The target is a MarR family transcriptional regulator from Pelagibacterium.

Target sequence: MQRYVSEGYLANWAARLFFQAMDRAIRPQGLTPAYVPVLLTISDQGEVTQSELATAIAIEQPTMAGTLARMERDGLVERRTHARDRRKSLIRLTAQGREKIKVVRAAVSAINAQAVDGFSEEERKVYRALMRRIIDNLGGVSADDQD

Starting minibinder: GKSWKDVTDDELRKFFDENMGDVKRYFDEDDKEFDKVFKKFKKAFKEFKKEHPKSKLPAEEFLEFALADFVKKHFGPGALFLLPFYFF

The two are predicted to dock like this:
Amino acid sequence: MQRYVSEGYLANWAARLFFQAMDRAIRPQGLTPAYVPVLLTISDQGEVTQSELATAIAIEQPTMAGTLARMERDGLVERRTHARDRRKSLIRLTAQGREKIKVVRAAVSAINAQAVDGFSEEERKVYRALMRRIIDNLGGVSADDQD
Amino acid sequence: GKSWKDVTDDELRKFFDENMGDVKRYFDEDDKEFDKVFKKFKKAFKEFKKEHPKSKLPAEEFLEFALADFVKKHFGPGALFLLPFYFF
Repeated sequence: MQRYVSEGYLANWAARLFFQAMDRAIRPQGLTPAYVPVLLTISDQGEVTQSELATAIAIEQPTMAGTLARMERDGLVERRTHARDRRKSLIRLTAQGREKIKVVRAAVSAINAQAVDGFSEEERKVYRALMRRIIDNLGGVSADDQD
Repeated sequence: GKSWKDVTDDELRKFFDENMGDVKRYFDEDDKEFDKVFKKFKKAFKEFKKEHPKSKLPAEEFLEFALADFVKKHFGPGALFLLPFYFF
């Protein structure tokens, strides 16, 4: 059986380990891992709707609504009515949300440094390039492509 | 091995608890809310059995497919990596 040598198996395993490391780093700071992609998406893209967040993160609408409600209760995000369509709310960061992004980015930096310890700079560049090609082949959109 | 048709509610709960820990931490730390998620999975499992009445899979593989299908439909495909048995 060769499952743990396949590209998909290794990618999923690494993703779980990255998640577990992030969870350990941010939970003492009052953050849950589900907040991370929301904070980063809003930080990178500005104000977005719940539907745009759910699509970007690949999470179902009721689940995204629950995460956003908790983030709103925790003072990290706020809603405002869309100027052109009152059925839509725009999600934006509060001042506290912007401060917590600093915690998240520091954790990301530390975890990435640990994960690629011993890699050359060229190996890091190749790894990222190959992962982007996999994402493209499977129909994904990266944040870098949207810059 | 055991047929998926003979899986009891207690066995289903045990399987759920063994595999949903990372999902719980990622989305929902509240035990009360996660009991509600299990109840939805139990209902979804009943429907999954109806959708695959002729499946020949052993019980454990059948449960893995059922739980993955549930996680995808309930949380979204972006949550599938949180299942320890999920891979390509």

Every structure and binding effect described here is predicted by computation, not measured.

Q: The binder's Y26 rests on target F19, P33 and A34, and its Y26 and G78 form backbone hydrogen bonds with target A34 and A58, respectively. What does Y26→R + G78→D do?

A: The predicted effect is strongly negative, so the starting design stays. The mutant has no reliable pose. Arginine probably suits that nonpolar patch poorly, and aspartate may crowd a close backbone approach; either could be responsible.

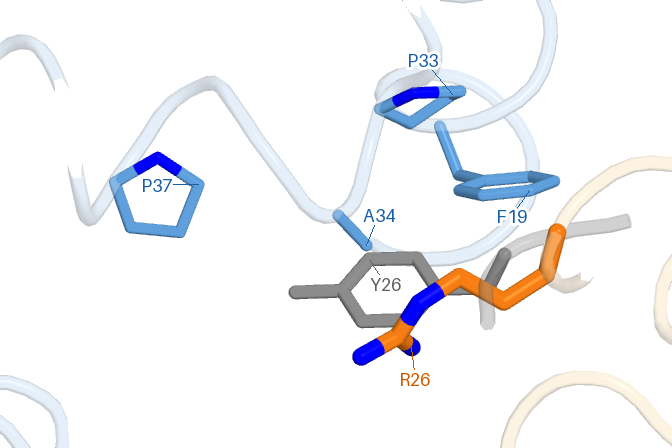
Y26→R beside target F19, P33, A34 and P37, with the old side chain gray, the new one orange and target residues blue. These views use one predicted model apiece and draw its polar contacts as dashes; some don't hold up in repeat predictions, and the text doesn't count them.

Q: In the binder's third helix, H74 hydrogen-bonds through backbone to target T63, while loop residue P84 grazes target R16. How does H74→F + P84→K fare?

A: It is predicted to bind more tightly and becomes the best design so far. F74 keeps the bond and K84 lies against target R16. Binder R25 gains packing on target D23 and R27, though binder L83 loses its backbone bond to R16. The extra packing may help, but neither swap can be credited alone.

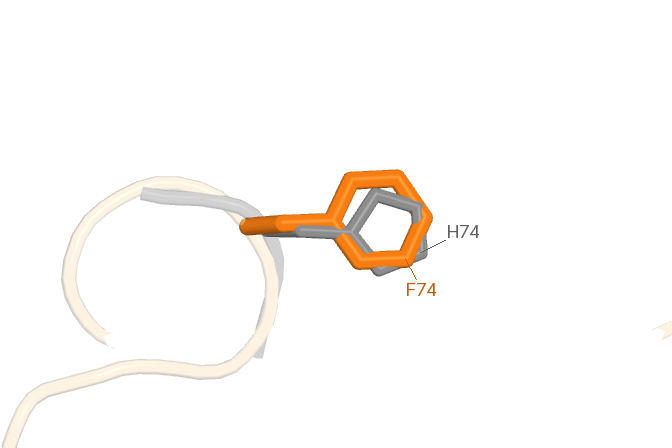
H74→F, with no target residue close enough to draw.

Q: Binder F34, in the second helix, has no lasting target contact, and the terminal F88 sits against target G8 and N12. What follows from F34→M + F88→H?

A: The predicted effect is positive, and both swaps are carried forward. M34 makes no lasting contact either, H88 only brushes target N12, and binder Y86 loses its backbone bond to N12. These contacts do not explain the gain.

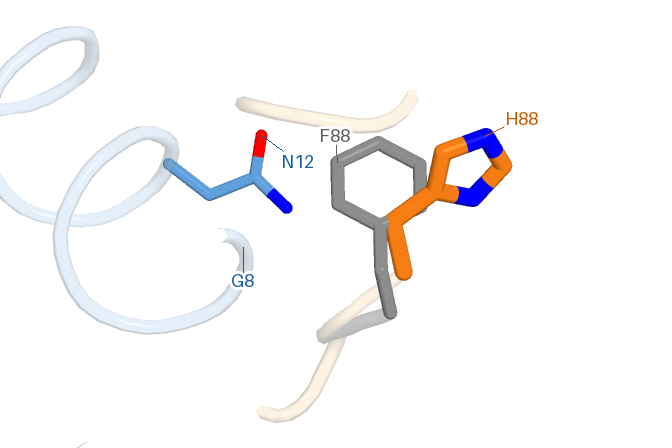
F88→H beside target G8 and N12.

Q: Binder F75 bonds backbone to backbone with target E60 and leans on T63; binder A79 skims target I59. What about F75→N + A79→N?

A: This mutant is predicted to bind far more weakly and is dropped. It cannot be placed on the target with confidence. Losing the phenyl ring or putting a polar group near target I59 may unsettle the turn between the binder's third and fourth helices.

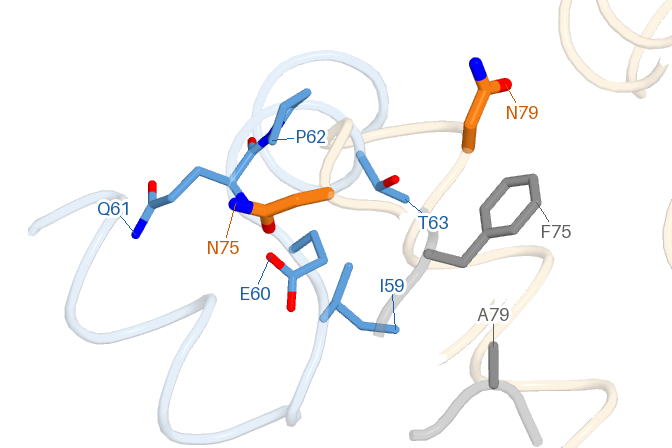
F75→N + A79→N laid onto the earlier design's pose, with target I59, E60, Q61, P62 and T63.

Q: R25, in the binder's first helix, lies against target F19, D23 and R27, with a salt bridge to D23 and a backbone bond to the like-charged R27. Binder K73 just reaches target E60. What does R25→H + K73→Y do?

A: The predicted effect is strongly negative, and neither swap is kept. H25 retains only the backbone bond, while Y73 grazes target E60. Histidine, shorter and mostly neutral, plausibly cannot replace arginine's reach, though Y73 may contribute.

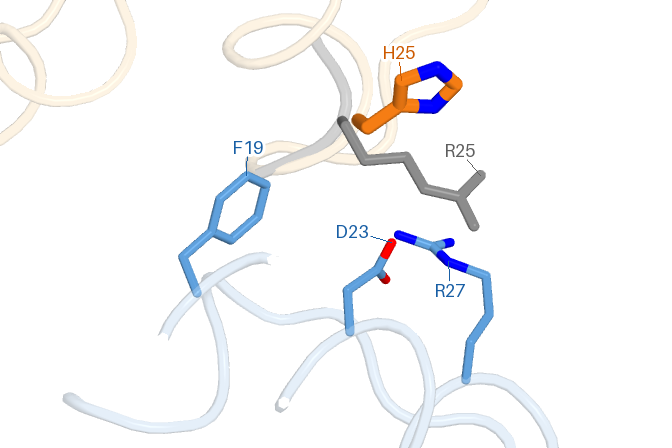
R25→H beside target F19, D23 and R27.

Q: L82, in the binder's fourth helix, presses against target F19. How does L82→Q fare?

A: This swap alone is predicted to make binding much weaker, so leucine stays. Q82 hardly meets target F19, binder D22 loses its hydrogen bond to target Q20, and binder F81 slips off target R16. A polar amide is probably a poor cover for the aromatic ring, and neighboring contacts appear to depend on that fit.

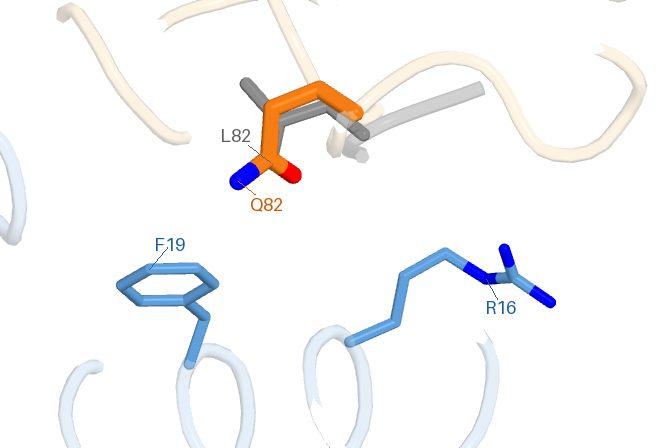
L82→Q beside target R16 and F19.

Q: Binder F81 spans target A15, R16 and F19, and binder K84 lies along R16. What follows from F81→L + K84→W?

A: Predicted binding is far weaker, and the mutant is set aside. L81 only skims target R16, while W84 packs against target W13 and R16. Binder D22 trades its bond to target Q20 for a salt bridge with R16. The new contacts seem unable to replace the broad cover of F81, although the tryptophan could itself shift the pose.

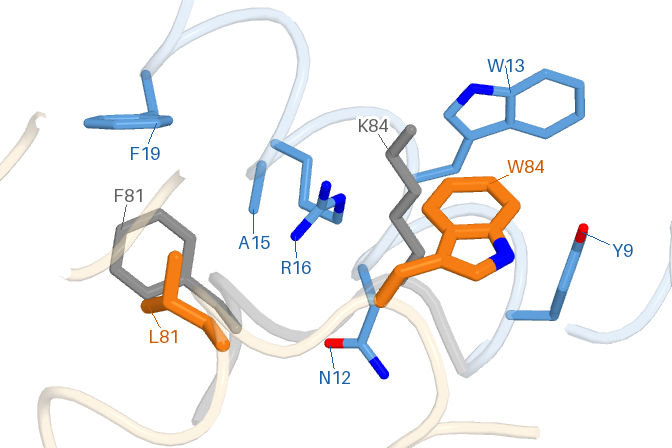
F81→L + K84→W among target Y9, N12, W13, A15, R16 and F19.

Q: Binder R25 contacts target F19, D23 and R27, and binder L83 brushes target R16. What about R25→H + L83→F?

A: The predicted effect is large and negative, so the best design so far stands. H25 touches and hydrogen-bonds to target D23 but leaves F19 and R27. F83 makes a backbone bond to target N12, and binder D22 lets go of target Q20. Both histidine mutants lose contact between position 25 and target F19, a possible shared cause.

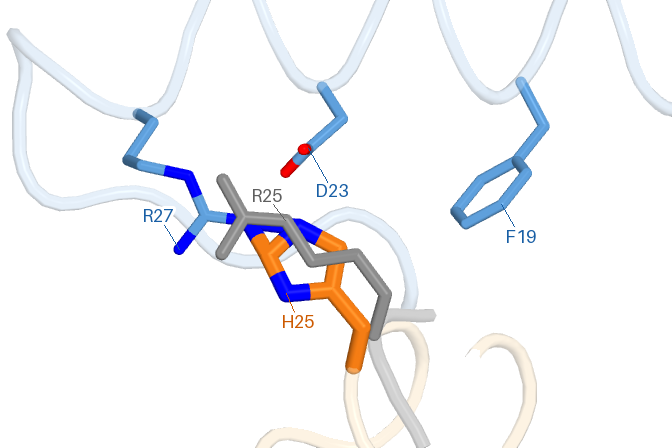
R25→H with target F19, D23 and R27.

Q: Binder R25 pairs with target D23, while binder loop residue D28 forms a salt bridge with target R27 and rests on T32. What does R25→I + D28→W do?

A: It is predicted to bind much more weakly and is discarded. No dependable pose emerges. Both swaps put a hydrophobic group where there was a charge pair, which likely leaves target D23 and R27 without partners.

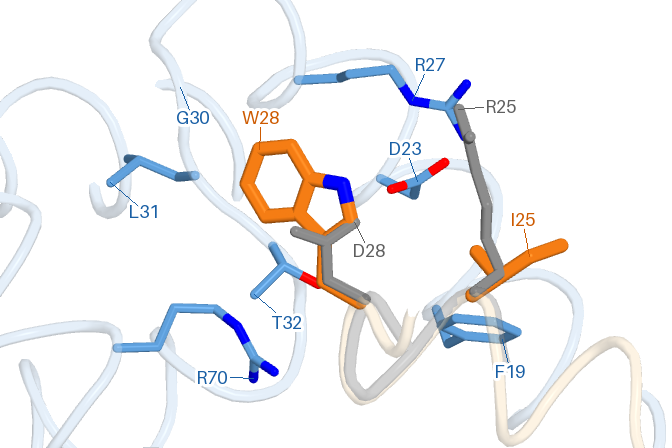
R25→I + D28→W near target F19, D23, R27, G30, L31, T32 and R70.

Q: Binder R25 reaches target F19, D23 and R27, whereas binder F85 makes no persistent target contact. How does R25→I + F85→L fare?

A: The predicted effect is negative, and the swaps are not kept. I25 still packs against target F19 and keeps the backbone bond to R27, but loses D23; L85 has no lasting contact. This suggests that covering F19 is not enough without a polar partner for D23, though L85 could matter indirectly.

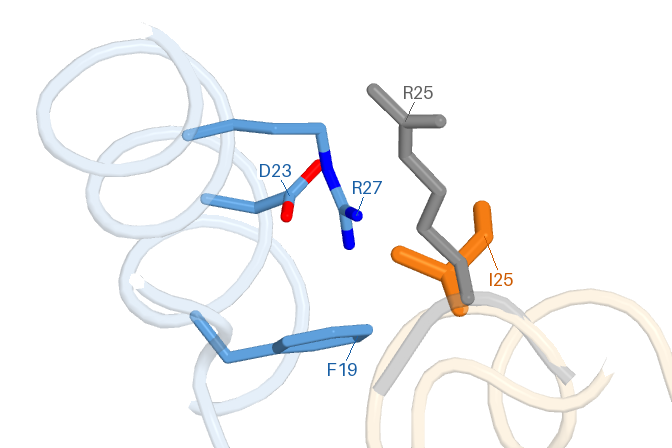
R25→I beside target F19, D23 and R27.

Q: Binder K72 lightly touches target E60, and G76, in the binder's turn, skims target A58, I59 and E60. What follows from K72→R + G76→I?

A: The mutant is predicted to bind far more weakly and is dropped. Its pose is uncertain. Arginine preserves the charge, so the likelier cause is isoleucine, whose branched side chain may not fit a turn so close to the target.

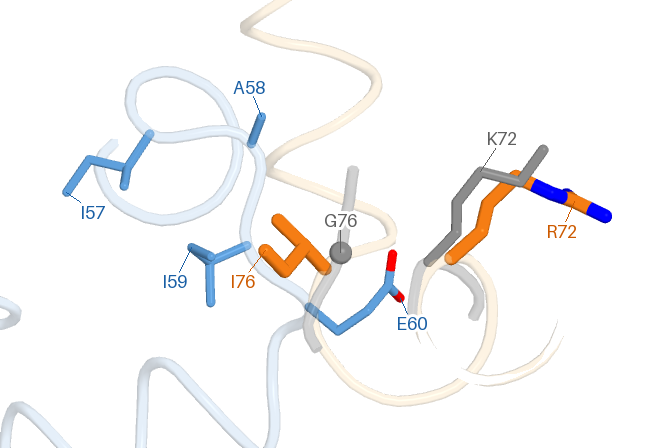
K72→R + G76→I laid onto the earlier design's pose, with target I57, A58, I59 and E60.

Q: Binder loop residue E29 forms a salt bridge with target R70. What about E29→Y?

A: Tighter binding is predicted, making this the best design so far. Y29 only grazes target T63, but binder E33 now pairs with target R70, while binder F27 loses its packing on target I59. The swap may let the loop settle with a better-placed acid facing R70, since the tyrosine itself adds little contact.

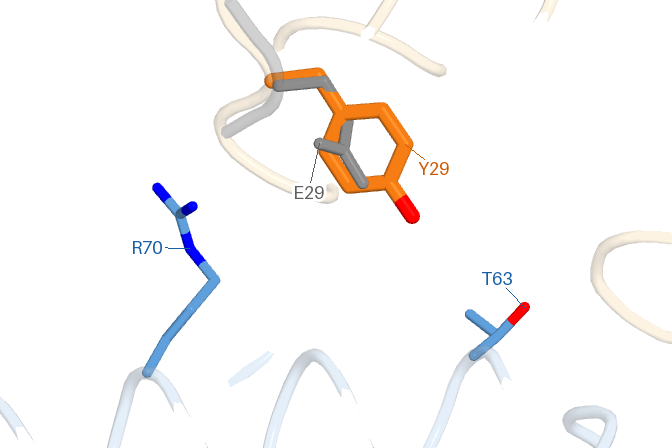
E29→Y beside target T63 and R70.

Q: Binder V7 and D9, near the start of the first helix, have no lasting target contacts. What does V7→I + D9→E do?

A: The predicted effect is neutral, and neither swap is adopted. The new residues also stay clear of the target, as one might expect for conservative changes away from the interface.

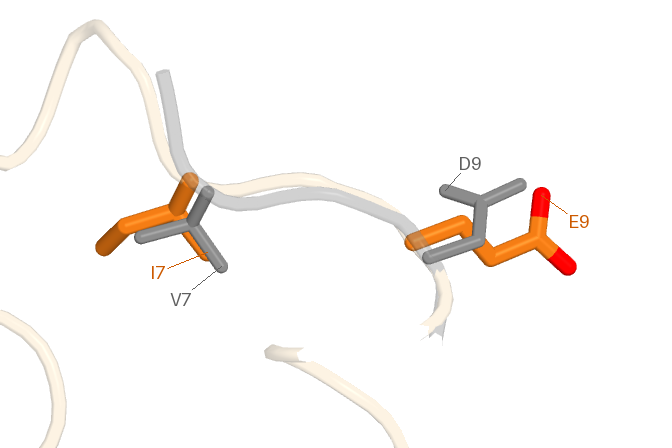
V7→I + D9→E, with no target residue close enough to draw.

Q: Binder D28 pairs with target R27, rests on T32 and bonds through backbone to R70; binder F75 has its backbone bond with target E60. How does D28→F + F75→R fare?

A: The predicted effect is strongly negative, and the mutant is set aside without a reliable pose. Losing the charge pair could be the cause, as could losing a ring that may support the binder's turn. Each position has now been changed in two such mutants, but never alone.

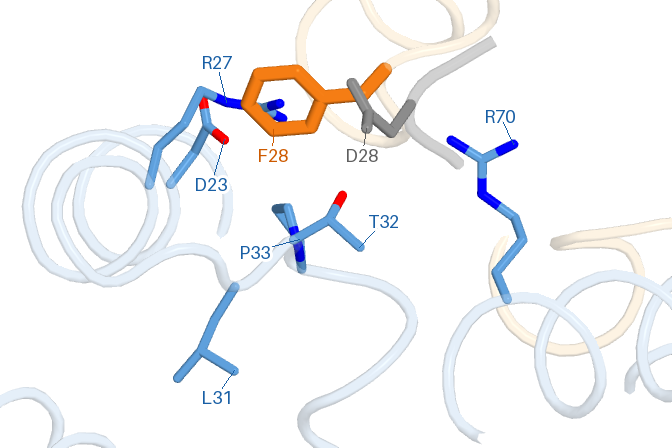
D28→F laid onto the earlier design's pose, with target D23, R27, L31, T32, P33 and R70.

Q: Binder F74 bonds through backbone to target T63, and binder P77 sits against target A58. What follows from F74→Q + P77→A?

A: Predicted binding is essentially unchanged, so the best design so far remains. Q74 keeps the bond, which seems indifferent to the side chain. A77 bonds backbone to backbone with target A58, plausibly using the NH that proline lacks and offsetting the lost packing.

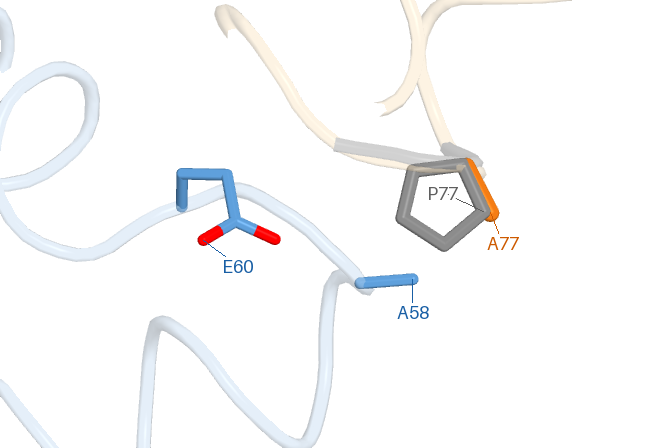
P77→A beside target A58 and E60.

Q: Binder R25 contacts target F19, D23 and R27, and binder K84 lies along target R16. What about R25→Q + K84→D?

A: The predicted effect is about nil, and the swaps are not taken up. Q25 packs against target F19 and D23 and hydrogen-bonds to Q20 and D23, while D84 adds a salt bridge to its packing on target R16. Unlike histidine or isoleucine, glutamine engages both F19 and D23, which may suffice, though D84 could be masking a loss.

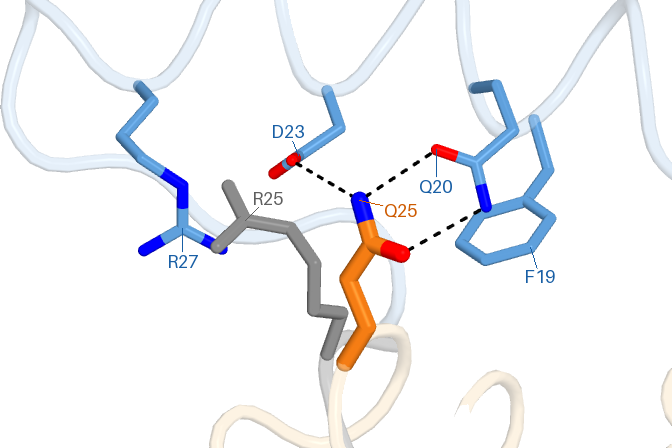
R25→Q beside target F19, Q20, D23 and R27.

Q: Binder L82 presses against target F19, and binder Y86 brushes target N12. What does L82→Q + Y86→W do?

A: It is predicted to bind much more weakly and is discarded. Q82 only skims target R16 and F19, and W86 has no lasting contact. Binder D22 loses target F19 and Q20, and binder F81 loses R16. This echoes L82→Q alone, so glutamine is probably the main cause.

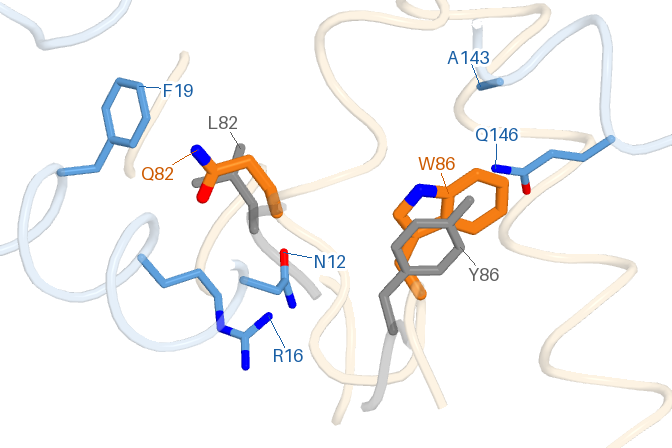
L82→Q + Y86→W near target N12, R16, F19, A143 and Q146.

Q: Binder P77 sits against target A58, and binder K84 lies along target R16. How does P77→A + K84→P fare?

A: No real change in binding is predicted, and neither swap is kept. A77 again makes the backbone bond with target A58, P84 grazes target R16, and binder F87 leaves target Y9. Both positions appear tolerant, which cautions against crediting the earlier gain to K84 alone.

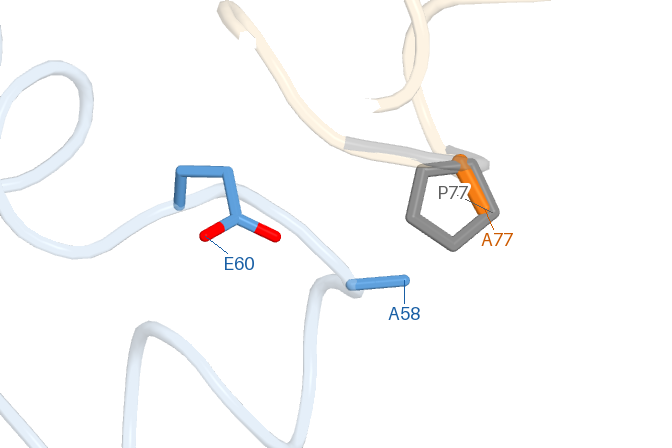
P77→A with target A58 and E60.

The best design overall carries E29→Y + F34→M + H74→F + P84→K + F88→H. It is predicted to bind far more tightly than the starting design, and its modelled interface is a confident one.

Final sequence: GKSWKDVTDDELRKFFDENMGDVKRYFDYDDKEMDKVFKKFKKAFKEFKKEHPKSKLPAEEFLEFALADFVKKFFGPGALFLLKFYFH

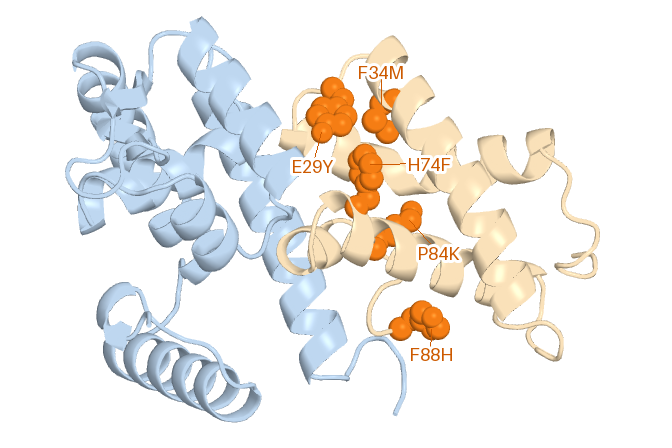
The final complex, with the target pale blue, the binder pale orange and side chains that differ from the start as orange spheres.

The predictions favor nonpolar cover for target F19 and its neighbors. The clearest case is leucine at binder position 82, where glutamine is costly even alone. Paired swaps also support keeping the binder's aromatic Y26, against target F19, P33 and A34, and F81, across A15, R16 and F19. Binder D22 adds a hydrogen bond to target Q20 that several mutants with weaker predicted binding lose.

At the charged rim, they favor a long polar side chain at binder position 25 that reaches both target F19 and D23: arginine, or perhaps glutamine, rather than histidine or isoleucine. Binder D28 and E33 supply acids for target R27 and R70, with tyrosine preferred to glutamate at binder position 29. Bulky aromatics in place of D28 look risky.

Along target A58 to T63, the modelled hydrogen bonds run through backbone, and the predictions favor leaving binder F75, G76, G78 and A79 intact, avoiding polar replacements for the ring and added bulk at the small residues, although none was changed alone. Binder positions 74, 77 and 84 appear to allow more choice.